# Reading a minibinder's interface with Pam3 plug gp18

The surface this binder covers combines a helical stretch near the target's N terminus with nearby strands and loops. The target is a cyanophage baseplate Pam3 plug gp18 domain-containing protein from Peptostreptococcaceae, and the binder is a 69-residue, three-helix miniprotein.

Target: MNLDELTDTTLEEIEYLKIEKENIPYCFTYDYGKHIFEFEISYNEVNDFFTADLYLLEGINKIPIVIGEKIMLNQMLFKTKAYLNINLPKLIPYDFSENSKRAGFDEIDNIYLVVVKDVAI

Starting binder: MTAEELIQLFRRAKREIIKEAREMSEEEKLAMIALARRKLKNGPSLPRKISIYHIALGAVEDVLKEENQ

Here is the predicted structure of the unmutated complex.
């Protein structure tokens, strides 16, 4: 089997973000479209799940968009705010092994926040 | 592309690799797993982009488990 022949150029254009559970709580910035966003990552020890807070950075302003978004397998983040006229990062938590049943502490290292690209019109 | 379309892209690619992996010897499968782990560990730190090896690792491991039952 020659994986180089199976490589799809569409696949190679797909970006991902990764949760680094050892560094929680932490934040990072992410440039998406014409905006700069800040993610703040947290972990709920009682119910064993991760959350993301999303902020829009405009100059010195840090504007909250979503607070406490639960990170769930196969569920696009931030969909409840899709009505905003802001191109928010489109992220799907995905496990390529397909063995994980949830995005808990033991599974999160195998989970990728896959970035869904917009189709150009 | 929708979320559902992207997930189906990944699943189709995995199914195609599974088909080919079933025709590989055990030695070839183990070598592919080792290669995939090496590529994913030693890949460029930036940009963080999906690789066919993310999918191939799971696919070949699934076939190997199936054959050892």
């Amino acid at each position: 089997m020659n994986l180089d022949e199976l490589t799809d150029t569409t696949l190679e254009e797909i970006e991902y973000l990764k949760i680094e559970k050892e560094n929680i709580p932490y934040c990072f910035t992410y440039d998406y479209g014409k905006h700069i966003f800040e993610f703040e990552i947290s972990y709920n020890e009682v119910n064993d799940f991760f959350t993301a807070d999303l902020y829009l950075l405009e100059g010195i302003n840090k504007i909250p968009i979503v607070i406490g978004e639960k990170i769930m397998l196969n569920q696009m983040l931030f969909k409840t705010k899709a009505y905003l006229n802001i191109n928010l990062p489109k992220l799907i938590p995905y496990d390529f092994s397909e063995n994980s049943k949830r995005a808990g502490f033991d599974e999160i290292d195998n989970i990728y926040l896959v970035v869904v690209k917009d189709v150009a019109i | 592309m929708t979320a559902e379309e992207l997930i189906q892209l990944f699943r189709r690619a995995k199914r195609e690799i599974i088909k080919e992996a079933r025709e590989m010897s055990e030695e070839e499968k183990l070598a592919m797993i080792a290669l995939a782990r090496r590529k994913l560990k030693n890949g460029p730190s930036l940009p963080r982009k999906i690789s066919i090896y993310h999918i191939a690792l799971g696919a070949v491991e699934d076939v190997l488990k199936e054959e050892n039952q």

All structures and binding effects here are computed, not measured, and may be mistaken. Each design makes substitutions in the best binder so far, the incumbent, and is compared with it.

## 1. Met24Glu and Ile50Leu

How do Met24Glu and Ile50Leu, both in loops, affect affinity?

Prediction: Affinity decreases.

Glu24 keeps methionine's contact with target Met1 and adds a hydrogen bond to its backbone. Leu50 still touches target Leu11, Ile14 and Phe96 but loses Tyr16, while binder Lys49 leaves target Glu15. Poorer loop packing may outweigh the new bond.

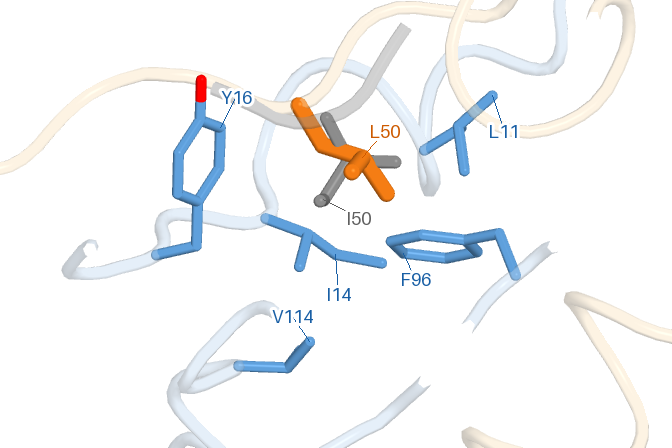
Ile50Leu near target Leu11, Ile14, Tyr16 and Phe96, with the old side chain gray, the new one orange and target residues blue. The close-ups each come from a single predicted structure, whose polar contacts are dashed; the description keeps to bonds found in a majority of the models.

## 2. Ile50Leu and His54Ala

Does Ile50Leu with His54Ala, in helix 3, tend to improve or spoil binding?

Prediction: It tends to spoil it.

This time Leu50 keeps target Tyr16 but loses Leu11. Ala54 touches target Phe96 and Tyr112, as histidine does, with less surface to offer. Both weaker designs contain Leu50, which casts suspicion on it without isolating it.

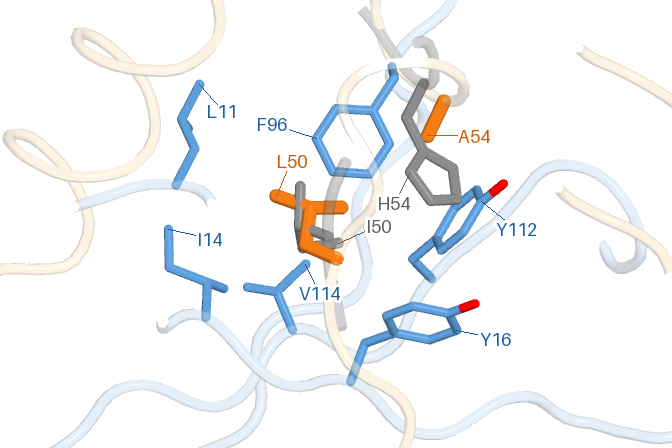
Ile50Leu and His54Ala near target Leu11, Tyr16, Phe96 and Tyr112.

## 3. Ile52Val and Ile55Val

Do Ile52Val and Ile55Val raise binding?

Prediction: They don't; binding is flat.

Both shortened helix 3 side chains lose target Leu11, while Val52 keeps Leu3 and Val55 keeps Phe96. Binder Phe10 and Ile50 still cover Leu11, perhaps cushioning the loss.

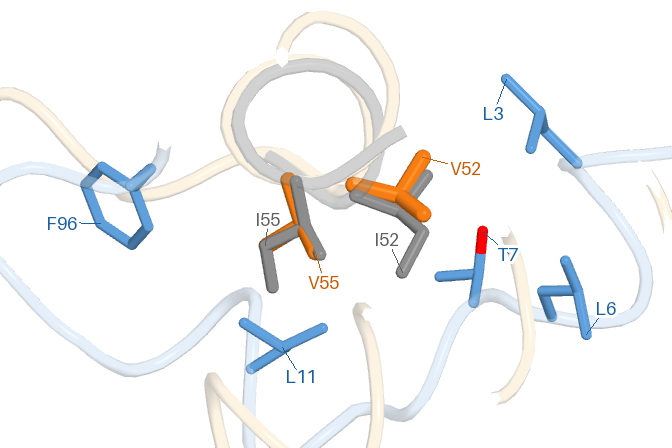
Ile52Val and Ile55Val near target Leu3, Leu11 and Phe96.

## 4. Arg48Trp and His54Met

What verdict would you give Arg48Trp with His54Met?

Prediction: Neutral; binding barely moves.

In the loop, Trp48 gives up arginine's salt bridge to target Glu20, gains Leu17 and keeps the backbone hydrogen bond with Tyr16. Met54 adds target Tyr16 to histidine's aromatic partners. Added packing may offset the lost charge pair, or neither may matter much.

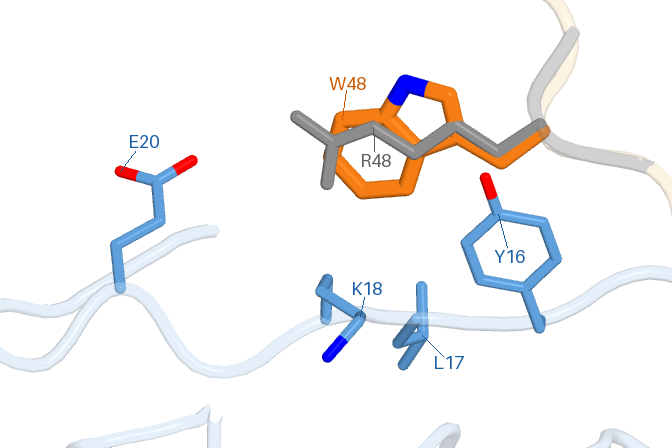
Arg48Trp near target Tyr16, Leu17 and Glu20.

## 5. Ile17Phe and His54Phe

What do Ile17Phe and His54Phe do to the interaction?

Prediction: They loosen it.

On helix 1, Phe17 trades target Met1 for Leu6 and keeps Leu3, while Phe54 gains Tyr16. Elsewhere, binder Leu6 loses target Ile14 and Val114, and binder Ile55 loses target Leu11. The bulkier rings may disturb neighbouring packing.

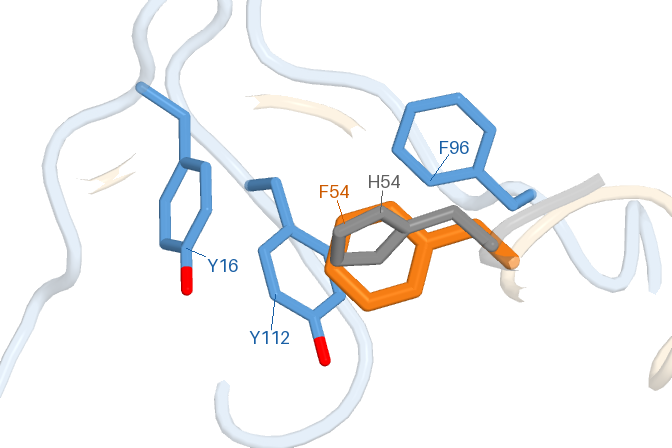
His54Phe near target Tyr16, Phe96 and Tyr112.

## 6. Lys14Glu

Would you expect Lys14Glu to help the binder engage?

Prediction: No, it should hinder engagement.

Lys14, on helix 1, forms a salt bridge with target Glu98 and a hydrogen bond to the Ser97 backbone. Glutamate loses both and puts like charges together, a likely cause of the decline. A new hydrogen bond from binder Asp62 to target Asn99 does not compensate.

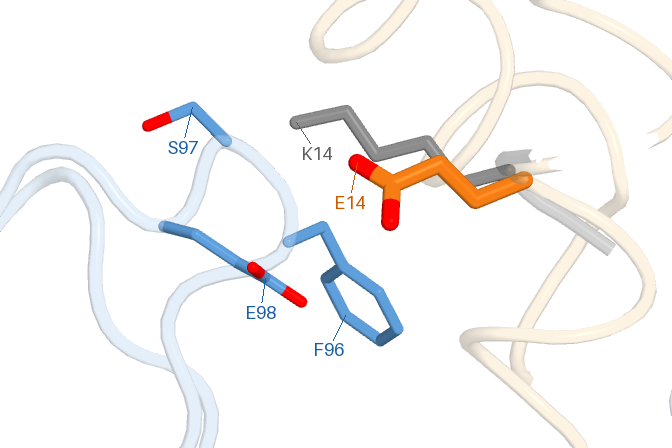
Lys14Glu near target Ser97 and Glu98.

## 7. Ala13Gln

What effect does Ala13Gln have on affinity?

Prediction: Affinity increases.

Ala13, on helix 1, has no consistent partner. Glutamine reaches across to hydrogen-bond with the backbone of target Leu6 and Asp8, and rests against Thr7 and Asp8. Its long arm and amide tip seem well suited to these backbone groups. This design becomes the incumbent.

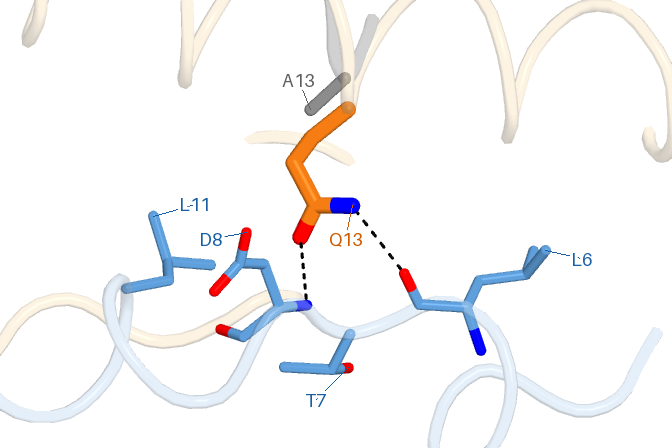
Ala13Gln near target Leu6, Thr7 and Asp8.

## 8. Met32Leu

Is Met32Leu likely to improve binding or spoil it?

Prediction: It seems to do neither.

Met32, on helix 2, touches target Met1 and Leu3. The shorter leucine reaches only Met1. Several other binder residues cover Leu3, so this contact may be dispensable.

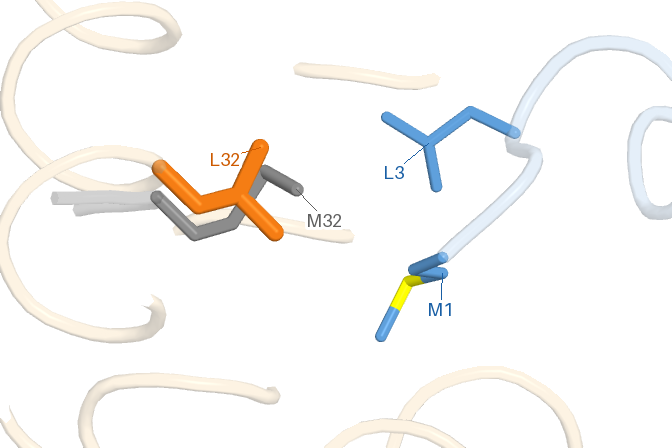
Met32Leu near target Met1 and Leu3.

## 9. Leu6His and Asp62Asn

Does pairing Leu6His with Asp62Asn raise binding?

Prediction: It doesn't; binding stays about level.

On helix 1, His6 keeps target Ile14 and exchanges Val114 for Val116 and Lys117. On helix 3, Asn62 hydrogen-bonds to target Asn99 and the Ser97 backbone, which aspartate only grazes. Lost packing by binder Ile7 and Ile50 may cancel these gains.

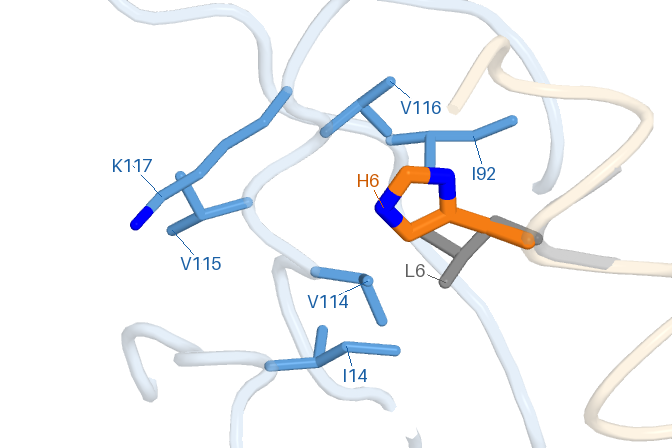
Leu6His near target Ile14, Val114, Val116 and Lys117.

## 10. Glu16Leu and Glu20Ala

What is your verdict on Glu16Leu with Glu20Ala?

Prediction: Neutral; binding is flat.

Both sit on helix 1. Position 16 only brushes target Leu6 with either side chain, while Ala20 keeps target Met1 and loses Leu6. Neither glutamate forms a salt bridge with the target, which may explain the tolerance.

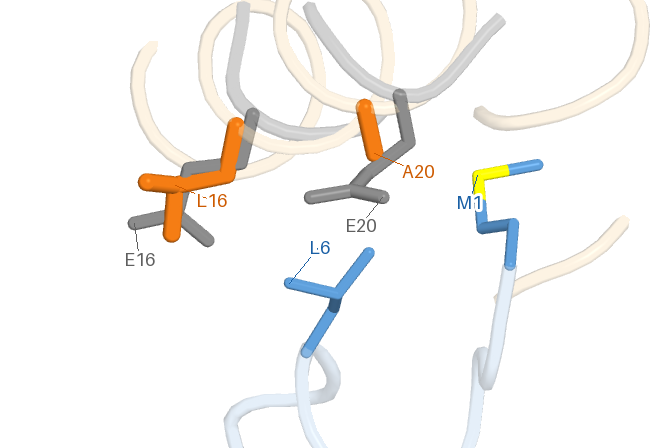
Glu16Leu and Glu20Ala near target Met1 and Leu6.

## 11. Met32Leu and Gly58Pro

What do Met32Leu and Gly58Pro do to the interaction?

Prediction: They tighten it.

Leu32 again loses target Leu3. On helix 3, Gly58 hardly meets target Ser97, whereas proline's ring sits against Phe96 and Ser97. Met32Leu alone is neutral on the same incumbent, so proline probably supplies the gain, despite its tendency to disrupt helices. Both substitutions enter the new incumbent.

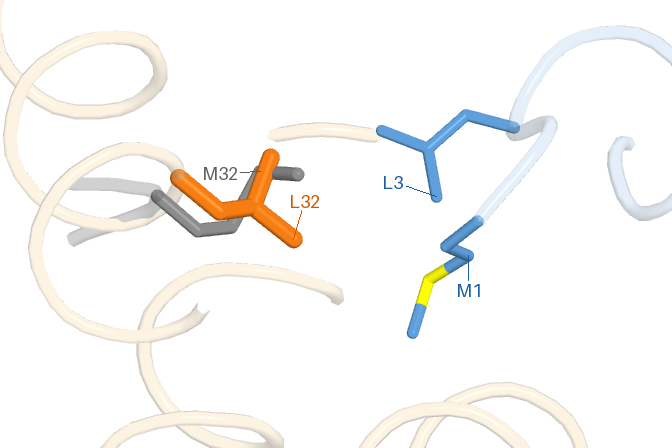
Met32Leu near target Met1 and Leu3.

## 12. Glu20Ala

Should Glu20Ala alone help the binder engage?

Prediction: No, engagement seems unaffected.

Once more, alanine keeps target Met1 and gives up Leu6. With the substitution isolated, the binder's glutamate appears to contribute little.

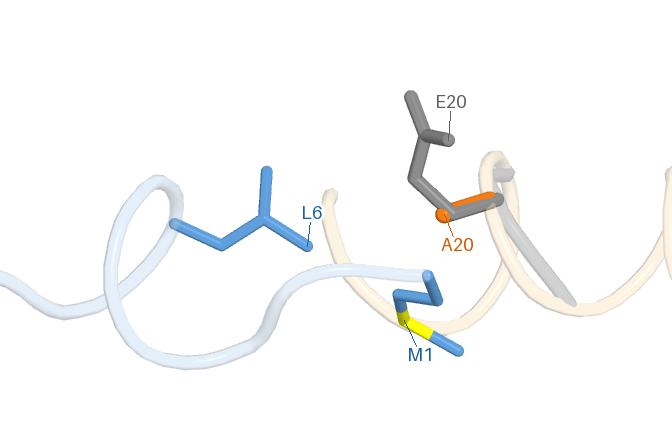
Glu20Ala near target Met1 and Leu6.

## 13. Leu6Trp and Ile50Ser

How do Leu6Trp and Ile50Ser affect affinity?

Prediction: There is no discernible effect.

Trp6 keeps target Ile14, loses Val114 and spreads onto Thr10, Ile92 and Val116. Ser50 loses target Tyr16 and Phe96 but keeps the backbone hydrogen bond with Ile14. Tryptophan may repay what serine loses; either way, isoleucine at 50 is not indispensable.

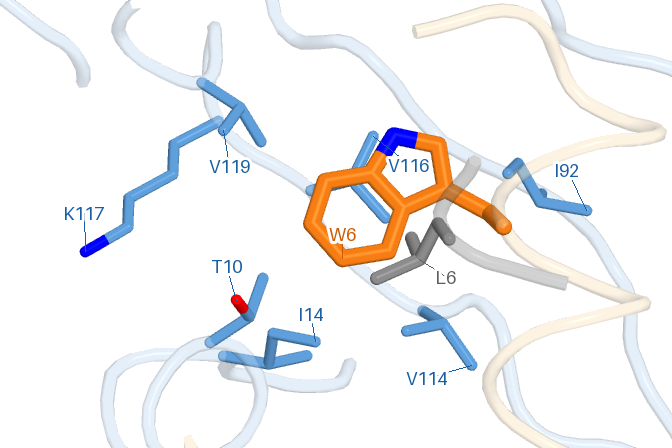
Leu6Trp near target Thr10, Ile14, Ile92 and Val116.

## 14. Ile50Val and His54Gln

Do Ile50Val and His54Gln tend to improve or spoil binding?

Prediction: They tend to spoil it.

Val50 trades target Tyr16 for Leu11. His54 touches target Tyr16, Phe96 and Tyr112 in the incumbent, but glutamine keeps only Phe96. Thinner coverage of this aromatic cluster is a plausible cause, though the blame cannot be divided.

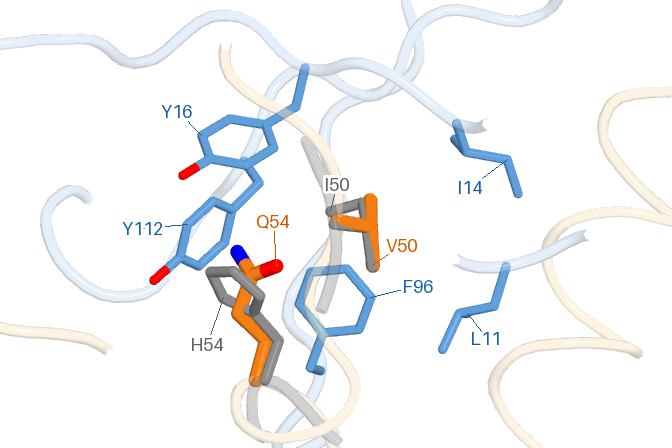
Ile50Val and His54Gln near target Leu11, Tyr16, Phe96 and Tyr112.

## 15. Ile52Val

Does Ile52Val alone raise binding?

Prediction: It doesn't; binding is essentially unchanged.

Valine keeps isoleucine's contacts with target Leu3 and Thr7, so the smaller hydrophobic side chain apparently suffices. Binder Arg12 loses a salt bridge to target Asp8 at no evident cost.

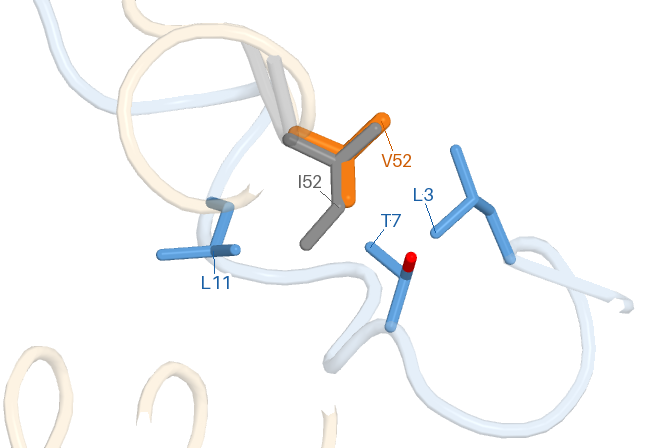
Ile52Val near target Leu3, Thr7 and Leu11.

## 16. Ala3Gly and Arg48Gly

What verdict would you give Ala3Gly with Arg48Gly?

Prediction: Favourable; binding goes up.

On helix 1, Gly3 only skims target Ile92, where alanine packs. Gly48 loses arginine's packing on target Tyr16 and its salt bridge to Glu20, but keeps the backbone hydrogen bond. Binder Leu46 now reaches target Tyr16, binder Leu9 meets target Thr10, and binder Lys14 bonds to the target's Phe96 backbone. Glycine may let the loop settle differently, but neither substitution is isolated. Both are kept.

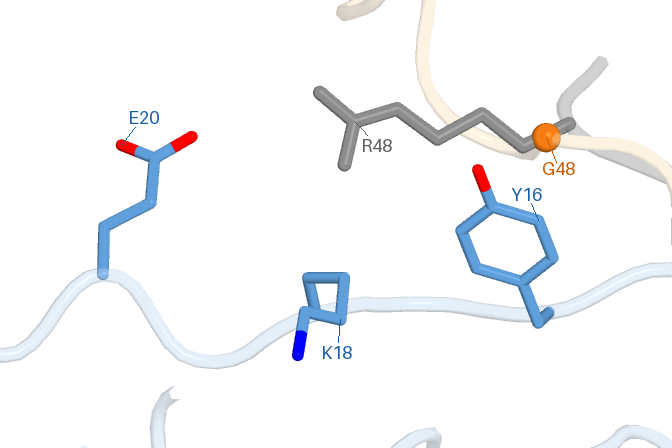
Arg48Gly near target Tyr16 and Glu20.

## The resulting binder

Design 16 is the best overall, carrying Ala3Gly, Ala13Gln, Met32Leu, Arg48Gly and Gly58Pro. It is predicted to bind far better than the starting binder, with a confidently modelled interface.

Final binder: MTGEELIQLFRRQKREIIKEAREMSEEEKLALIALARRKLKNGPSLPGKISIYHIALPAVEDVLKEENQ

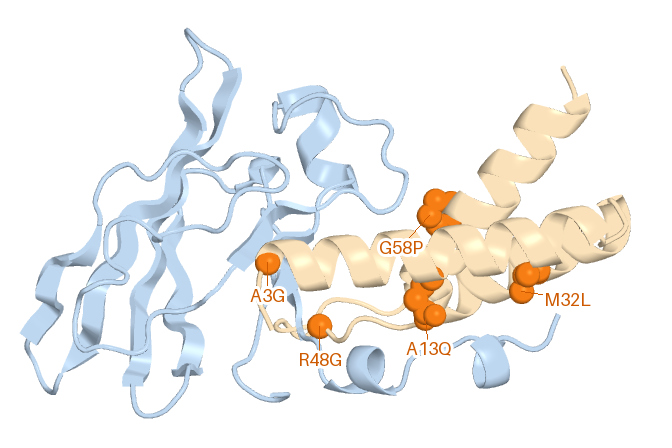
The final complex, with the target pale blue, the binder pale orange and side chains that differ from the start as orange spheres.

## What this target wants

The predictions favor a hydrophobic centre, with binder Phe10, Ile50 and Ile55 on target Leu11 and Phe96, and His54 against target Phe96 and Tyr112. Binder Ile17, Ile52, Tyr53 and Ala56 cover target Leu3. Phe10, Tyr53 and Ala56 are never varied, so their roles rest on contacts alone.

Around that centre, the predictions favor glutamine at binder position 13 to bond with the target's backbone, a positive side chain at 14 facing target Glu98, and probably proline at 58. Binder positions 48 and 50 pair with the target's strand through their backbones, and the salt bridge from 48 appears expendable. Positions 20, 32 and 52 tolerate the shorter side chains tried.

The clearest thing to avoid is a negative charge at 14. Changes at 50 and 54 call for caution, since most designs altering them are predicted to bind less well, though always with two substitutions at once. Extra contacts alone do not ensure a predicted gain.